Interviewer: How does a small protein grip a surface that is mostly greasy, yet dotted with charges, a histidine and strands whose backbone is open to hydrogen bonding? Grease rewards nonpolar packing, but every polar group buried without a partner costs something. The target is 3-hydroxyacyl-ACP dehydratase from Campylobacterota, possibly a single domain of it, and the binder is a nanobody.
Target sequence: MIDGLYMILKHDLEEIIIKLTNESHPIFQAHFPNNPILPGFALIDIMAKILNDSIINIHHSKFITHCLPNDILVCKIKTEKKKRNMKIFKNEKKVSEIIYESK
Starting nanobody: QVQLVETGGGLVQAGGSLRLSCAASGNTSNINSSGWFRQAPGKQRELVAAISSGGITDYADSVKGRFTISRDNTKGSVYLQMNSLKPEDTAVYYCAADVTIGSSEYSVYWGRGTQVTVSS

The predicted pose of the binder on its target:
């Protein structure tokens, strides 16, 4: 389902930058056609795939605003053992915070 | 806060069917979108079906035409009808939901999962 949904612009140990594709991707159509948004569970799936994680528990997730087609998202990552703490930014403003544990 | 519980998993022969249910409890009137993920042993969790509050659906290519997601907006329940099951569909299946928690803020909730095993 997330194939072709994003392009990786940067991937290092502490930071991932992605660009979301345009509104024609089916996942954006899974809302009303006039209000294409990325579901929060889809963004978590994207980050876990890029990091090659197998999520076992989501401890916390908060989304301050929706992620939209063509958005450039900066994910800043802190990892402690098997736990990822991710803060996601759009235009230098935090839009999400996600904490999950993986295998 | 919202709690999600999956039921309906089990053992089934290839070619068979199962219907998974995701019961939501708590403040369920604010569920925006729901999805089903699956995770096979040693593999990454994958999103296989999604549904909006308005009933618009999407599916992974591997399940398209075999799986159908639906929701009951009155109960806040989400279902996954799985037909023509294959051994490669064997996984733990998880329900997930985006839930509004403030004026524009939302959180993602996940259930504990239900095991589906498809024997040849």
């Amino acid at each position: 389902m997330i194939d072709g949904l994003y392009m990786i612009l940067k991937h290092d140990l502490e930071e991932i930058i992605i660009k979301l594709t345009n509104e024609s991707h089916p996942i954006f159509q899974a809302h009303f056609p006039n209000n294409p948004i990325l579901p929060g569970f889809a963004l978590i799936d994207i980050m876990a795939k890029i990091l090659n994680d197998s999520i076992i528990n989501i401890h916390h997730s908060k989304f301050i605003t929706h992620c939209l087609p063509n958005d450039i998202l900066v994910c800043k990552i802190k990892t402690e053992k098997k736990k990822r703490n991710m803060k996601i930014f759009k235009n230098e403003k935090k839009v999400s915070e996600i904490i999950y544990e993986s295998k | 806060q919202v709690q999600l519980v999956e039921t309906g998993g089990g053992l089934v022969q290839a070619g068979g069917s199962l219907r998974l249910s995701c019961a939501a409890s708590g403040n369920t009137s604010n569920i925006n979108s729901s999805g089903w993920f699956r995770q096979a042993p040693g593999k990454q969790r994958e999103l296989v079906a999604a549904i909006s509050s308005g009933g618009i659906t999407d599916y992974a290519d591997s399940v398209k035409g075999r799986f159908t997601i639906s929701r009951d907006n009155t109960k806040g329940s989400v279902y996954l009808q799985m037909n023509s099951l294959k051994p490669e569909d064997t996984a733990v299946y998880y329900c997930a939901a985006d839930v509004t928690i403030g004026s524009s803020e939302y959180s993602v909730y996940w259930g504990r999962g239900t095991q589906v095993t498809v024997s040849s």

Designer: At the center sits the target's Phe41, with Pro39 and Ile44 close by. The nanobody's Phe37, Leu47, Ala50 and Ala96 pack around Phe41, while its third loop, CDR3, runs along target residues 61 to 66. Keep one caution in mind: the structures are computed, and so is every verdict on binding, since each comes from judging a predicted interface and none from an experiment.

Interviewer: Start with Ser34→Gly/Asp98→Gln/Glu105→Gly. What do the old residues do?

Designer: Ser34 only grazes target Phe41. Asp98 packs on Pro39 and Phe41, and its side chain hydrogen-bonds to the backbone of Gly40 and Phe41. Glu105 forms a salt bridge with the target's Lys62. The variant is predicted to impair binding severely, so the parent sequence stays. Gln98 keeps only the bond to Gly40, and Gly105 has no side chain to pair with Lys62. Losing that charge pair probably hurts, though the three edits can't be separated.

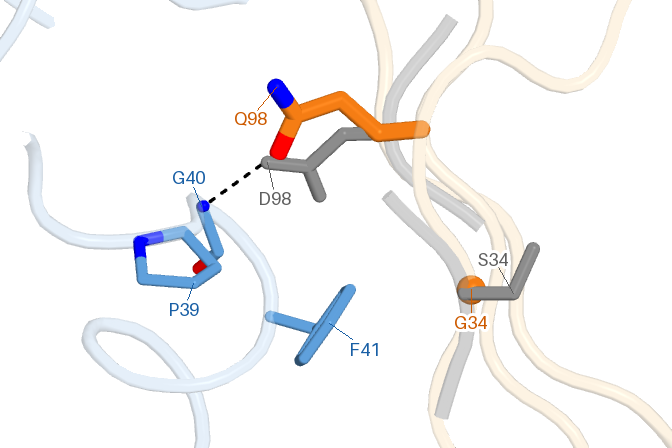
Asp98→Gln and Ser34→Gly near target Pro39, Gly40 and Phe41, with the old side chains gray, the new ones orange and the target blue. Each close-up shows one of several predicted models, with close polar atoms joined by dashes; the discussion ignores those that don't recur across predictions.

Interviewer: Next is Tyr59→His/Asp98→Glu. The second edit keeps the charge and adds length.

Designer: Tyr59 makes slight contact with the target's Met1, and Asp98 has the contacts just described. Predicted affinity decreases sharply, and the parent sequence is kept. The model no longer places either new residue reliably, so there are no contacts to interpret. One inference is that the longer acid fits poorly where Asp98 sat, but His59 could share the blame.

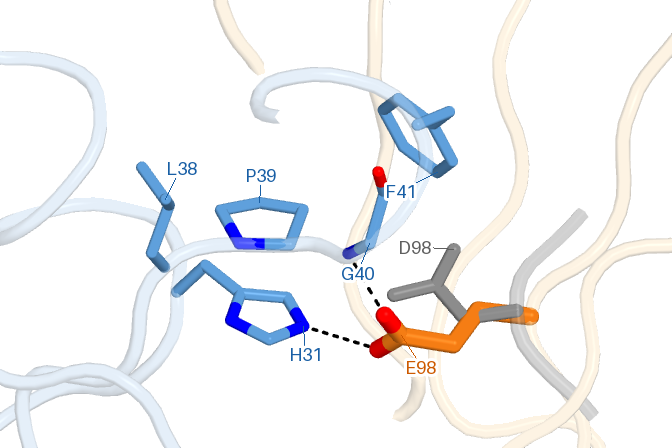
Asp98→Glu beside target His31, Leu38, Pro39, Gly40 and Phe41.

Interviewer: Then Ser34→Thr/Ile56→Leu/Ala96→Leu, which mostly adds nonpolar bulk.

Designer: Ile56 packs on the target's Ala30, Ala96 packs on Phe41, and Ser34 grazes Phe41. This variant, too, is predicted to bind far more weakly, and the parent sequence stands. Leu56 actually gains Pro33, and Leu96 still meets Phe41. Elsewhere, though, Gln44 loses its bonds to the backbone of Ala48 and Asp53, and Arg45 swaps its bond to the backbone of Ile55 for a salt bridge with Asp45. Perhaps the added bulk shifts the framework's grip; the contacts can't say which edit does it.

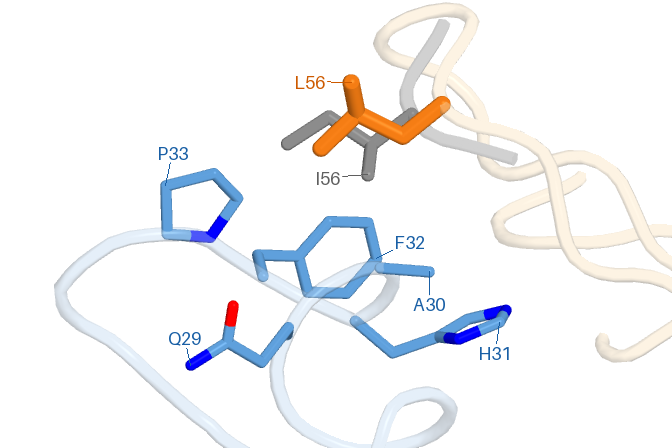
Ile56→Leu near target Gln29, Ala30, His31, Phe32 and Pro33.

Interviewer: Now Ile56→Gly/Asp58→Ala/Ser107→Asp.

Designer: Ile56 packs on Ala30, as before. Asp58 lies against the target's Met1 and Pro26, and Ser107 hydrogen-bonds through its side chain to the backbone of Ser61. Here the variant is predicted to improve binding, and it becomes the new parent sequence. Gly56 and Asp107 each keep only light contact, Ala58 still packs on Pro26, and the nanobody's Ala60 now reaches Met1. A plausible reason is that a small nonpolar residue suits Met1 and Pro26 better than a charged one, though no variant tests that edit alone.

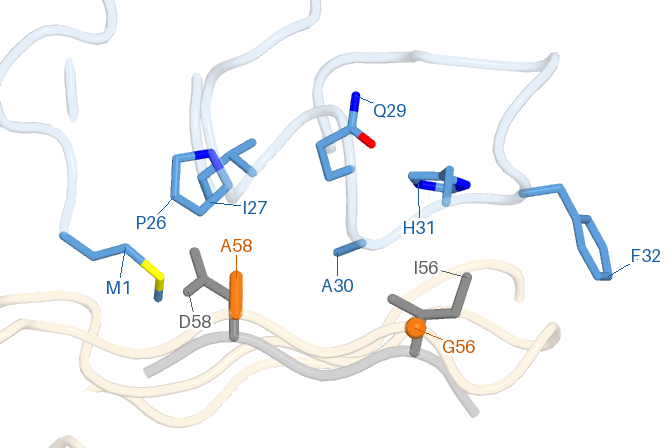
Asp58→Ala and Ile56→Gly near target Met1, Pro26, Ile27, Gln29, Ala30, His31 and Phe32.

Interviewer: On that new parent, Ser33→Lys/Asp98→Asn/Asp107→Val.

Designer: Ser33 hydrogen-bonds to the target's His31 and packs on Pro39 and Phe41. Asp98 holds the Gly40 and Phe41 backbone, and Asp107 brushes Ser61 and Lys62. Predicted affinity falls steeply, so nothing carries forward. None of the three new residues gets a dependable position. Asn98 is about the size of Asp but lacks its charge, which may matter here; Lys33 and Val107 are equally possible causes.

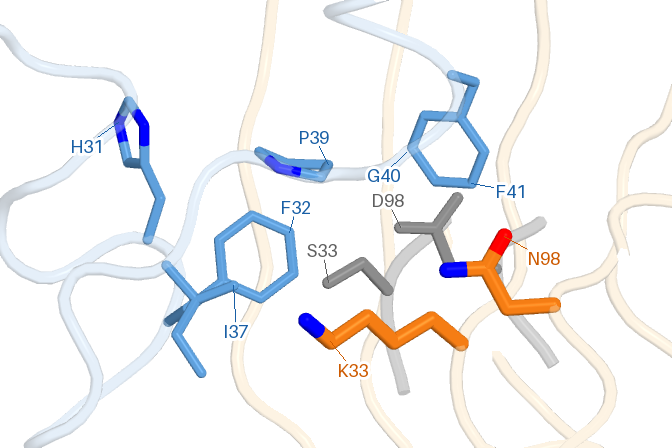
Ser33→Lys and Asp98→Asn near target His31, Phe32, Ile37, Pro39, Gly40 and Phe41.

Interviewer: And Ser33→Leu/Tyr59→Glu/Ala96→Gln?

Designer: Ser33 has the His31, Pro39 and Phe41 contacts, Tyr59 skims Met1, and Ala96 packs on Phe41. The prediction is again a large loss of binding, and the parent sequence remains. With no trustworthy placement, contacts explain little. Leu33 can't hydrogen-bond to His31 through its side chain, and Gln96 puts a polar group against Phe41; either could contribute.

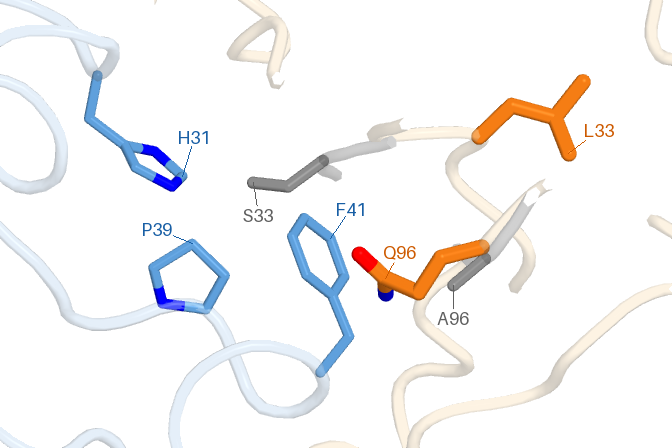
Ser33→Leu and Ala96→Gln, laid onto the earlier design's pose, near target His31, Pro39 and Phe41.

Interviewer: Ser33→Lys returns, this time with Gly56→Met.

Designer: Ser33 still bonds to His31 and packs on Pro39 and Phe41, while Gly56 just touches Ala30. The pair is predicted to impair binding, less drastically than the previous variant, and the parent sequence holds. Yet the listed packing grows: Lys33 covers His31, Ile37, Pro39 and Phe41, and Met56 covers Ala30 and His31. What disappears is the Ser33 bond to His31, along with Gln44's contacts to Asn52 and Asp53. Setting a lysine's charge among mostly nonpolar residues is a likely cost.

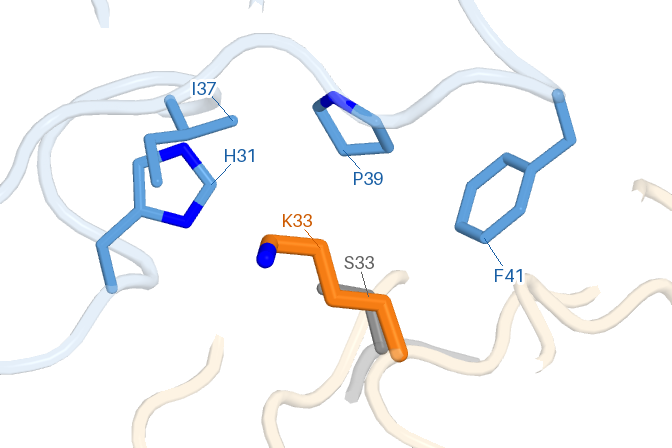
Ser33→Lys near target His31, Ile37, Pro39 and Phe41.

Interviewer: Ser104→Thr/Tyr106→Phe adds one methyl group and removes one hydroxyl.

Designer: Ser104 hydrogen-bonds to the backbone of the target's Ile64. Tyr106 packs on Gly40, Phe63 and His66 and pairs backbone to backbone with Phe63. Predicted affinity increases, and this variant becomes the parent sequence. Thr104 keeps its bond and adds packing on Thr65; Phe106 keeps every listed contact. Since the Tyr hydroxyl had no listed partner, shedding it beside Phe63 may help, but the two edits arrive together.

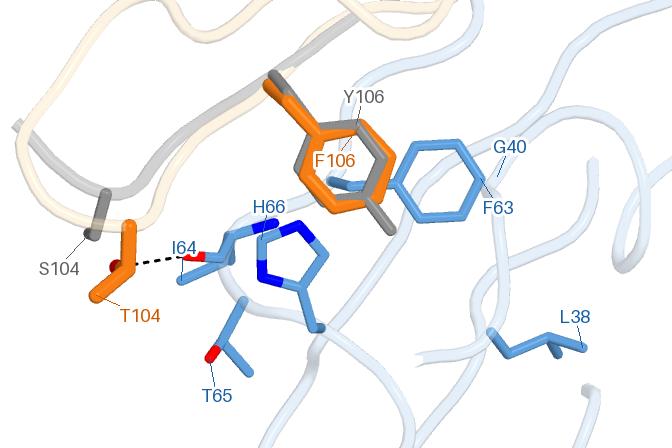
Tyr106→Phe and Ser104→Thr near target Leu38, Gly40, Phe63, Ile64, Thr65 and His66.

Interviewer: Ala96→Tyr/Glu105→Asp next.

Designer: Ala96 packs on Phe41. Glu105 now packs on Ile64, its salt bridge to Lys62 no longer listed. The variant is predicted to bind much worse, and the parent sequence is unchanged. Neither new side chain is placed with confidence. Tyr is far larger than Ala, so crowding against Phe41 is the simplest guess, with the shorter acid at 105 an untested alternative.

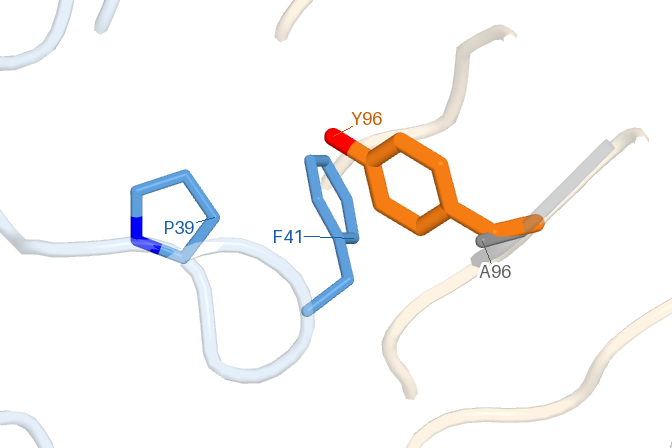
Ala96→Tyr, laid onto the earlier design's pose, near target Pro39 and Phe41.

Interviewer: What about Asn32→Gly/Thr100→Tyr/Ile101→Thr?

Designer: Asn32 lightly touches His31 and His66; Thr100 and Ile101 have no steady contact with the target. This one is predicted to improve binding, and it replaces the parent sequence. Tyr100 now packs on His66 and hydrogen-bonds to it, and Thr104 shifts its packing from Thr65 to His66. Gly32 and Thr101 make no steady contact. An aromatic side chain that can also hydrogen-bond suits a histidine, so Tyr100 is the likeliest contributor.

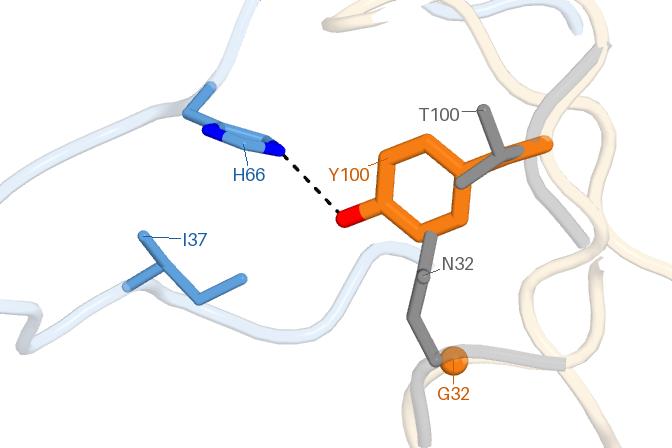
Thr100→Tyr and Asn32→Gly near target Ile37 and His66.

Interviewer: Asp98→Glu/Tyr100→Pro/Phe106→Tyr touches three CDR3 positions at once.

Designer: Asp98 grips the backbone of Gly40 and Phe41, Tyr100 engages His66, and Phe106 packs on Gly40, Phe63 and His66. Binding is predicted to weaken, and the parent sequence stays. Glu98 bonds to His66 but gives up the Phe41 backbone, Pro100 loses the target altogether, and Tyr106 adds a side-chain bond to the backbone of Gly40. Those gains evidently don't compensate; losing the aromatic ring at 100 is one reasonable explanation.

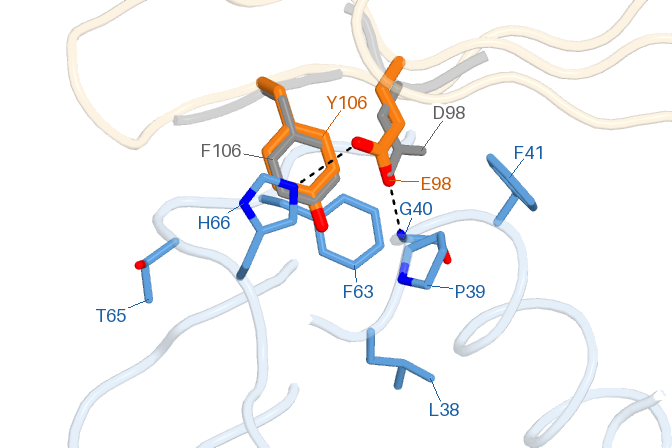
Phe106→Tyr and Asp98→Glu near target Leu38, Pro39, Gly40, Phe41, Phe63, Thr65 and His66.

Interviewer: Ala96→Val/Thr104→Ser is a gentler pair.

Designer: Ala96 packs on Phe41; Thr104 bonds to the Ile64 backbone and packs on His66. Predicted affinity is essentially unchanged, so the parent sequence is retained. Val96 still packs on Phe41, while Ser104 keeps only loose contacts around residues 63 to 66. Val is only modestly larger than Ala, which may be why it is tolerated. The lost Thr104 bond seems to cost little here.

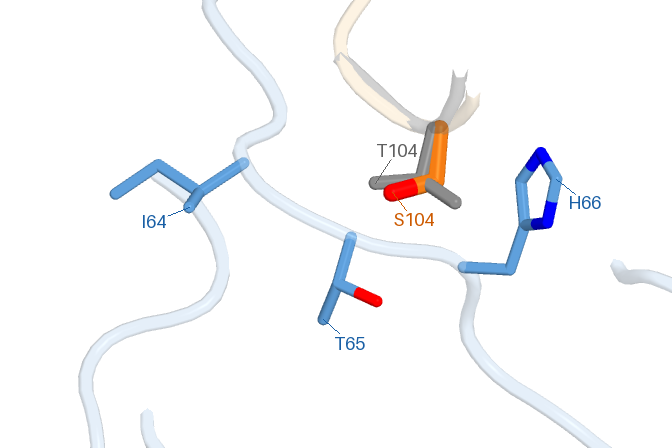
Thr104→Ser near target Ile64, Thr65 and His66.

Interviewer: Tyr59→Leu/Tyr100→Phe/Val108→Leu?

Designer: Tyr59 grazes Met1, and Tyr100 packs on and bonds to His66. Val108 packs on Gly40, Phe41, Ile44, Ser61 and Phe63, with backbone pairing to Ser61. The variant is predicted to impair binding, leaving the parent sequence in place. Phe100 still packs on His66 but loses the hydrogen bond. Leu108 gains Ile58 yet drops Gly40, Ser61 and Phe63, along with part of its backbone pairing. The larger Leu probably fits less well, but the missing hydroxyl at 100 may matter too.

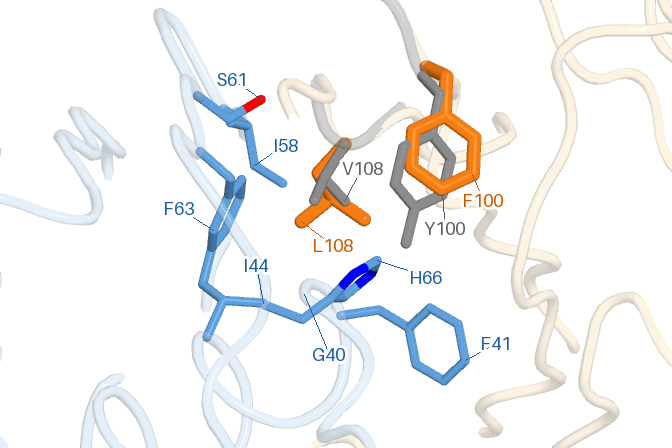
Val108→Leu and Tyr100→Phe near target Gly40, Phe41, Ile44, Ile58, Ser61, Phe63 and His66.

Interviewer: Tyr59→Phe/Glu105→Tyr/Asp107→Asn removes two acids.

Designer: Tyr59 skims Met1, Glu105 packs on Ile64, and Asp107 brushes Ser61 and Lys62. No real change in binding is predicted, and the parent sequence continues. All three replacements keep their predecessors' contacts, though Thr104 loses its packing on His66. Tyr105 can cover Ile64 without a charge, which may be why the acid is dispensable in this context.

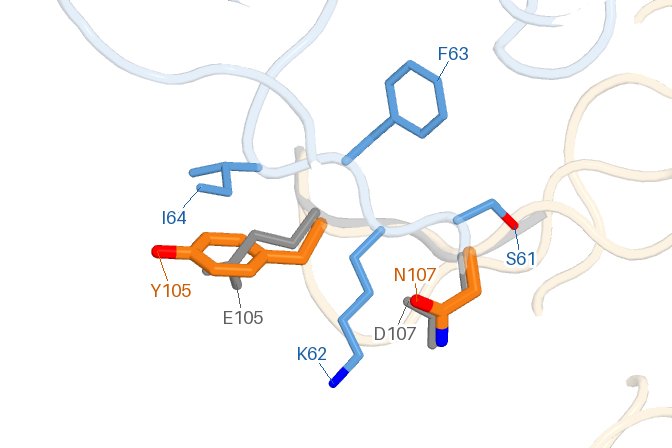
Glu105→Tyr and Asp107→Asn near target Ser61, Lys62, Phe63 and Ile64.

Interviewer: Ser34→Arg/Ser52→Gly pairs a big addition with a deletion.

Designer: Ser34 barely meets Phe41. Ser52 bonds through its side chain to the backbone of Ala30 and packs on His31. The prediction is a near tie, so the parent sequence remains. Arg34 touches Phe41 as lightly as Ser did. Gly52 loses the side-chain contacts but pairs backbone to backbone with Ala30, which may make up the difference.

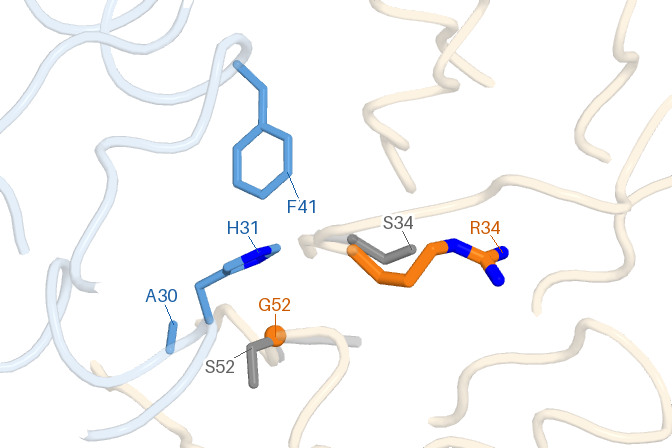
Ser52→Gly and Ser34→Arg near target Ala30, His31 and Phe41.

Interviewer: Ser34→His/Ser53→Asn/Phe106→Tyr?

Designer: Ser34 and Ser53 make only faint contact, with Phe41 and Phe32 respectively, and Phe106 packs on Gly40, Phe63 and His66. Predicted affinity decreases, and the parent sequence is kept. The new residues' own contacts look the same; Ser33 loses Pro39 and Thr104 loses His66. The contacts don't settle the cause, but an extra hydroxyl at 106 beside Phe63 is a candidate.

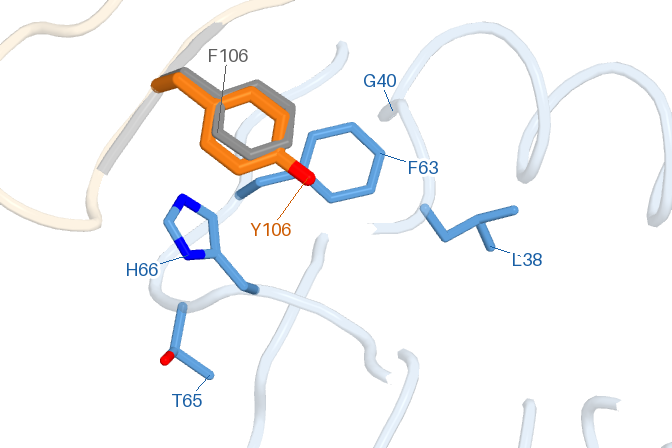
Phe106→Tyr near target Leu38, Gly40, Phe63, Thr65 and His66.

Interviewer: And Ser53→Met/Tyr59→Leu/Asp107→Thr?

Designer: Ser53 faintly touches Phe32, Tyr59 Met1, and Asp107 Ser61 and Lys62. Binding is predicted to stay about level, and the parent sequence isn't replaced. Met53 loses steady contact, Leu59 still skims Met1, and Thr107 touches only Ser61. These residues sit at the margins, so swapping them probably changes little.

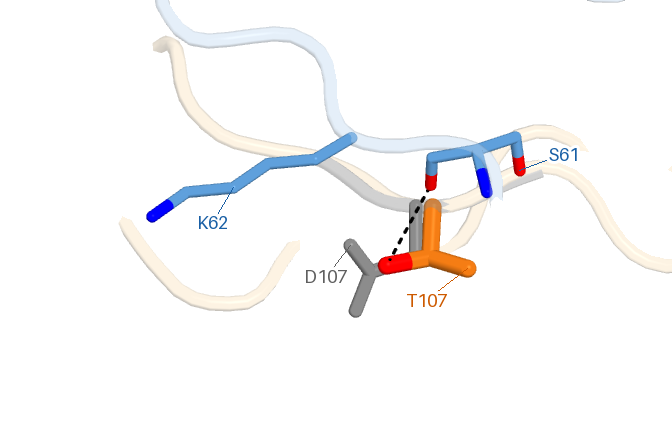
Asp107→Thr near target Ser61 and Lys62.

Interviewer: So which sequence stands at the end?

Designer: The one that gained Gly32, Tyr100 and Thr101. It is predicted to bind far better than the starting nanobody, and its modelled interface is confident, though whether it binds in reality is unknown.
Final nanobody: QVQLVETGGGLVQAGGSLRLSCAASGNTSNIGSSGWFRQAPGKQRELVAAISSGGGTAYADSVKGRFTISRDNTKGSVYLQMNSLKPEDTAVYYCAADVYTGSTEFDVYWGRGTQVTVSS

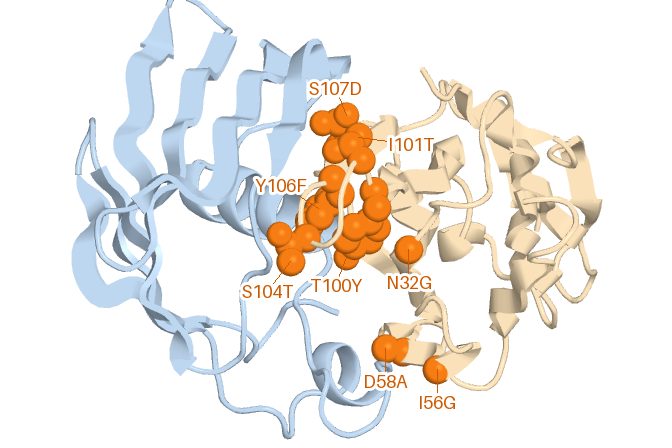
The whole final complex, target pale blue and nanobody pale orange, with the side chains that differ from the start shown as orange spheres.

Interviewer: What, then, does this target want from a binder?

Designer: The predictions favor a compact, mostly nonpolar center around the target's Phe41. Phe37, Leu47 and Ala50 stay constant there. Position 96 should be small: Ala works and Val is tolerated, while Leu, Tyr and Gln appear only in variants that lose badly. Val108 looks better than Leu, though that comparison came with other edits.

Beside that center, keep Asp98. Gln, Asn and Glu all occur in losing variants, never alone, but the pattern is consistent: a short acid holding the backbone of Gly40 and Phe41. Ser33 also merits keeping, since Lys and Leu both accompany losses.

Toward His66, an aromatic residue at 100 is favored, preferably Tyr, which can pack and hydrogen-bond. At 106, Phe seems preferable to Tyr, again with other edits present. Near Met1 and Pro26, Ala58 came in with a gain, which hints that a small nonpolar residue suits that edge.

Other positions are forgiving. Leu or Phe at 59, Asn or Thr at 107, and Ser at 104 cost little in the later parent, and Tyr can replace Glu at 105. What to avoid is bulk at 96, a positive charge at 33, and any trade of Asp98 for a longer or uncharged side chain. More contacts aren't automatically better: Lys33 with Met56 gained packing and was still predicted to bind less well.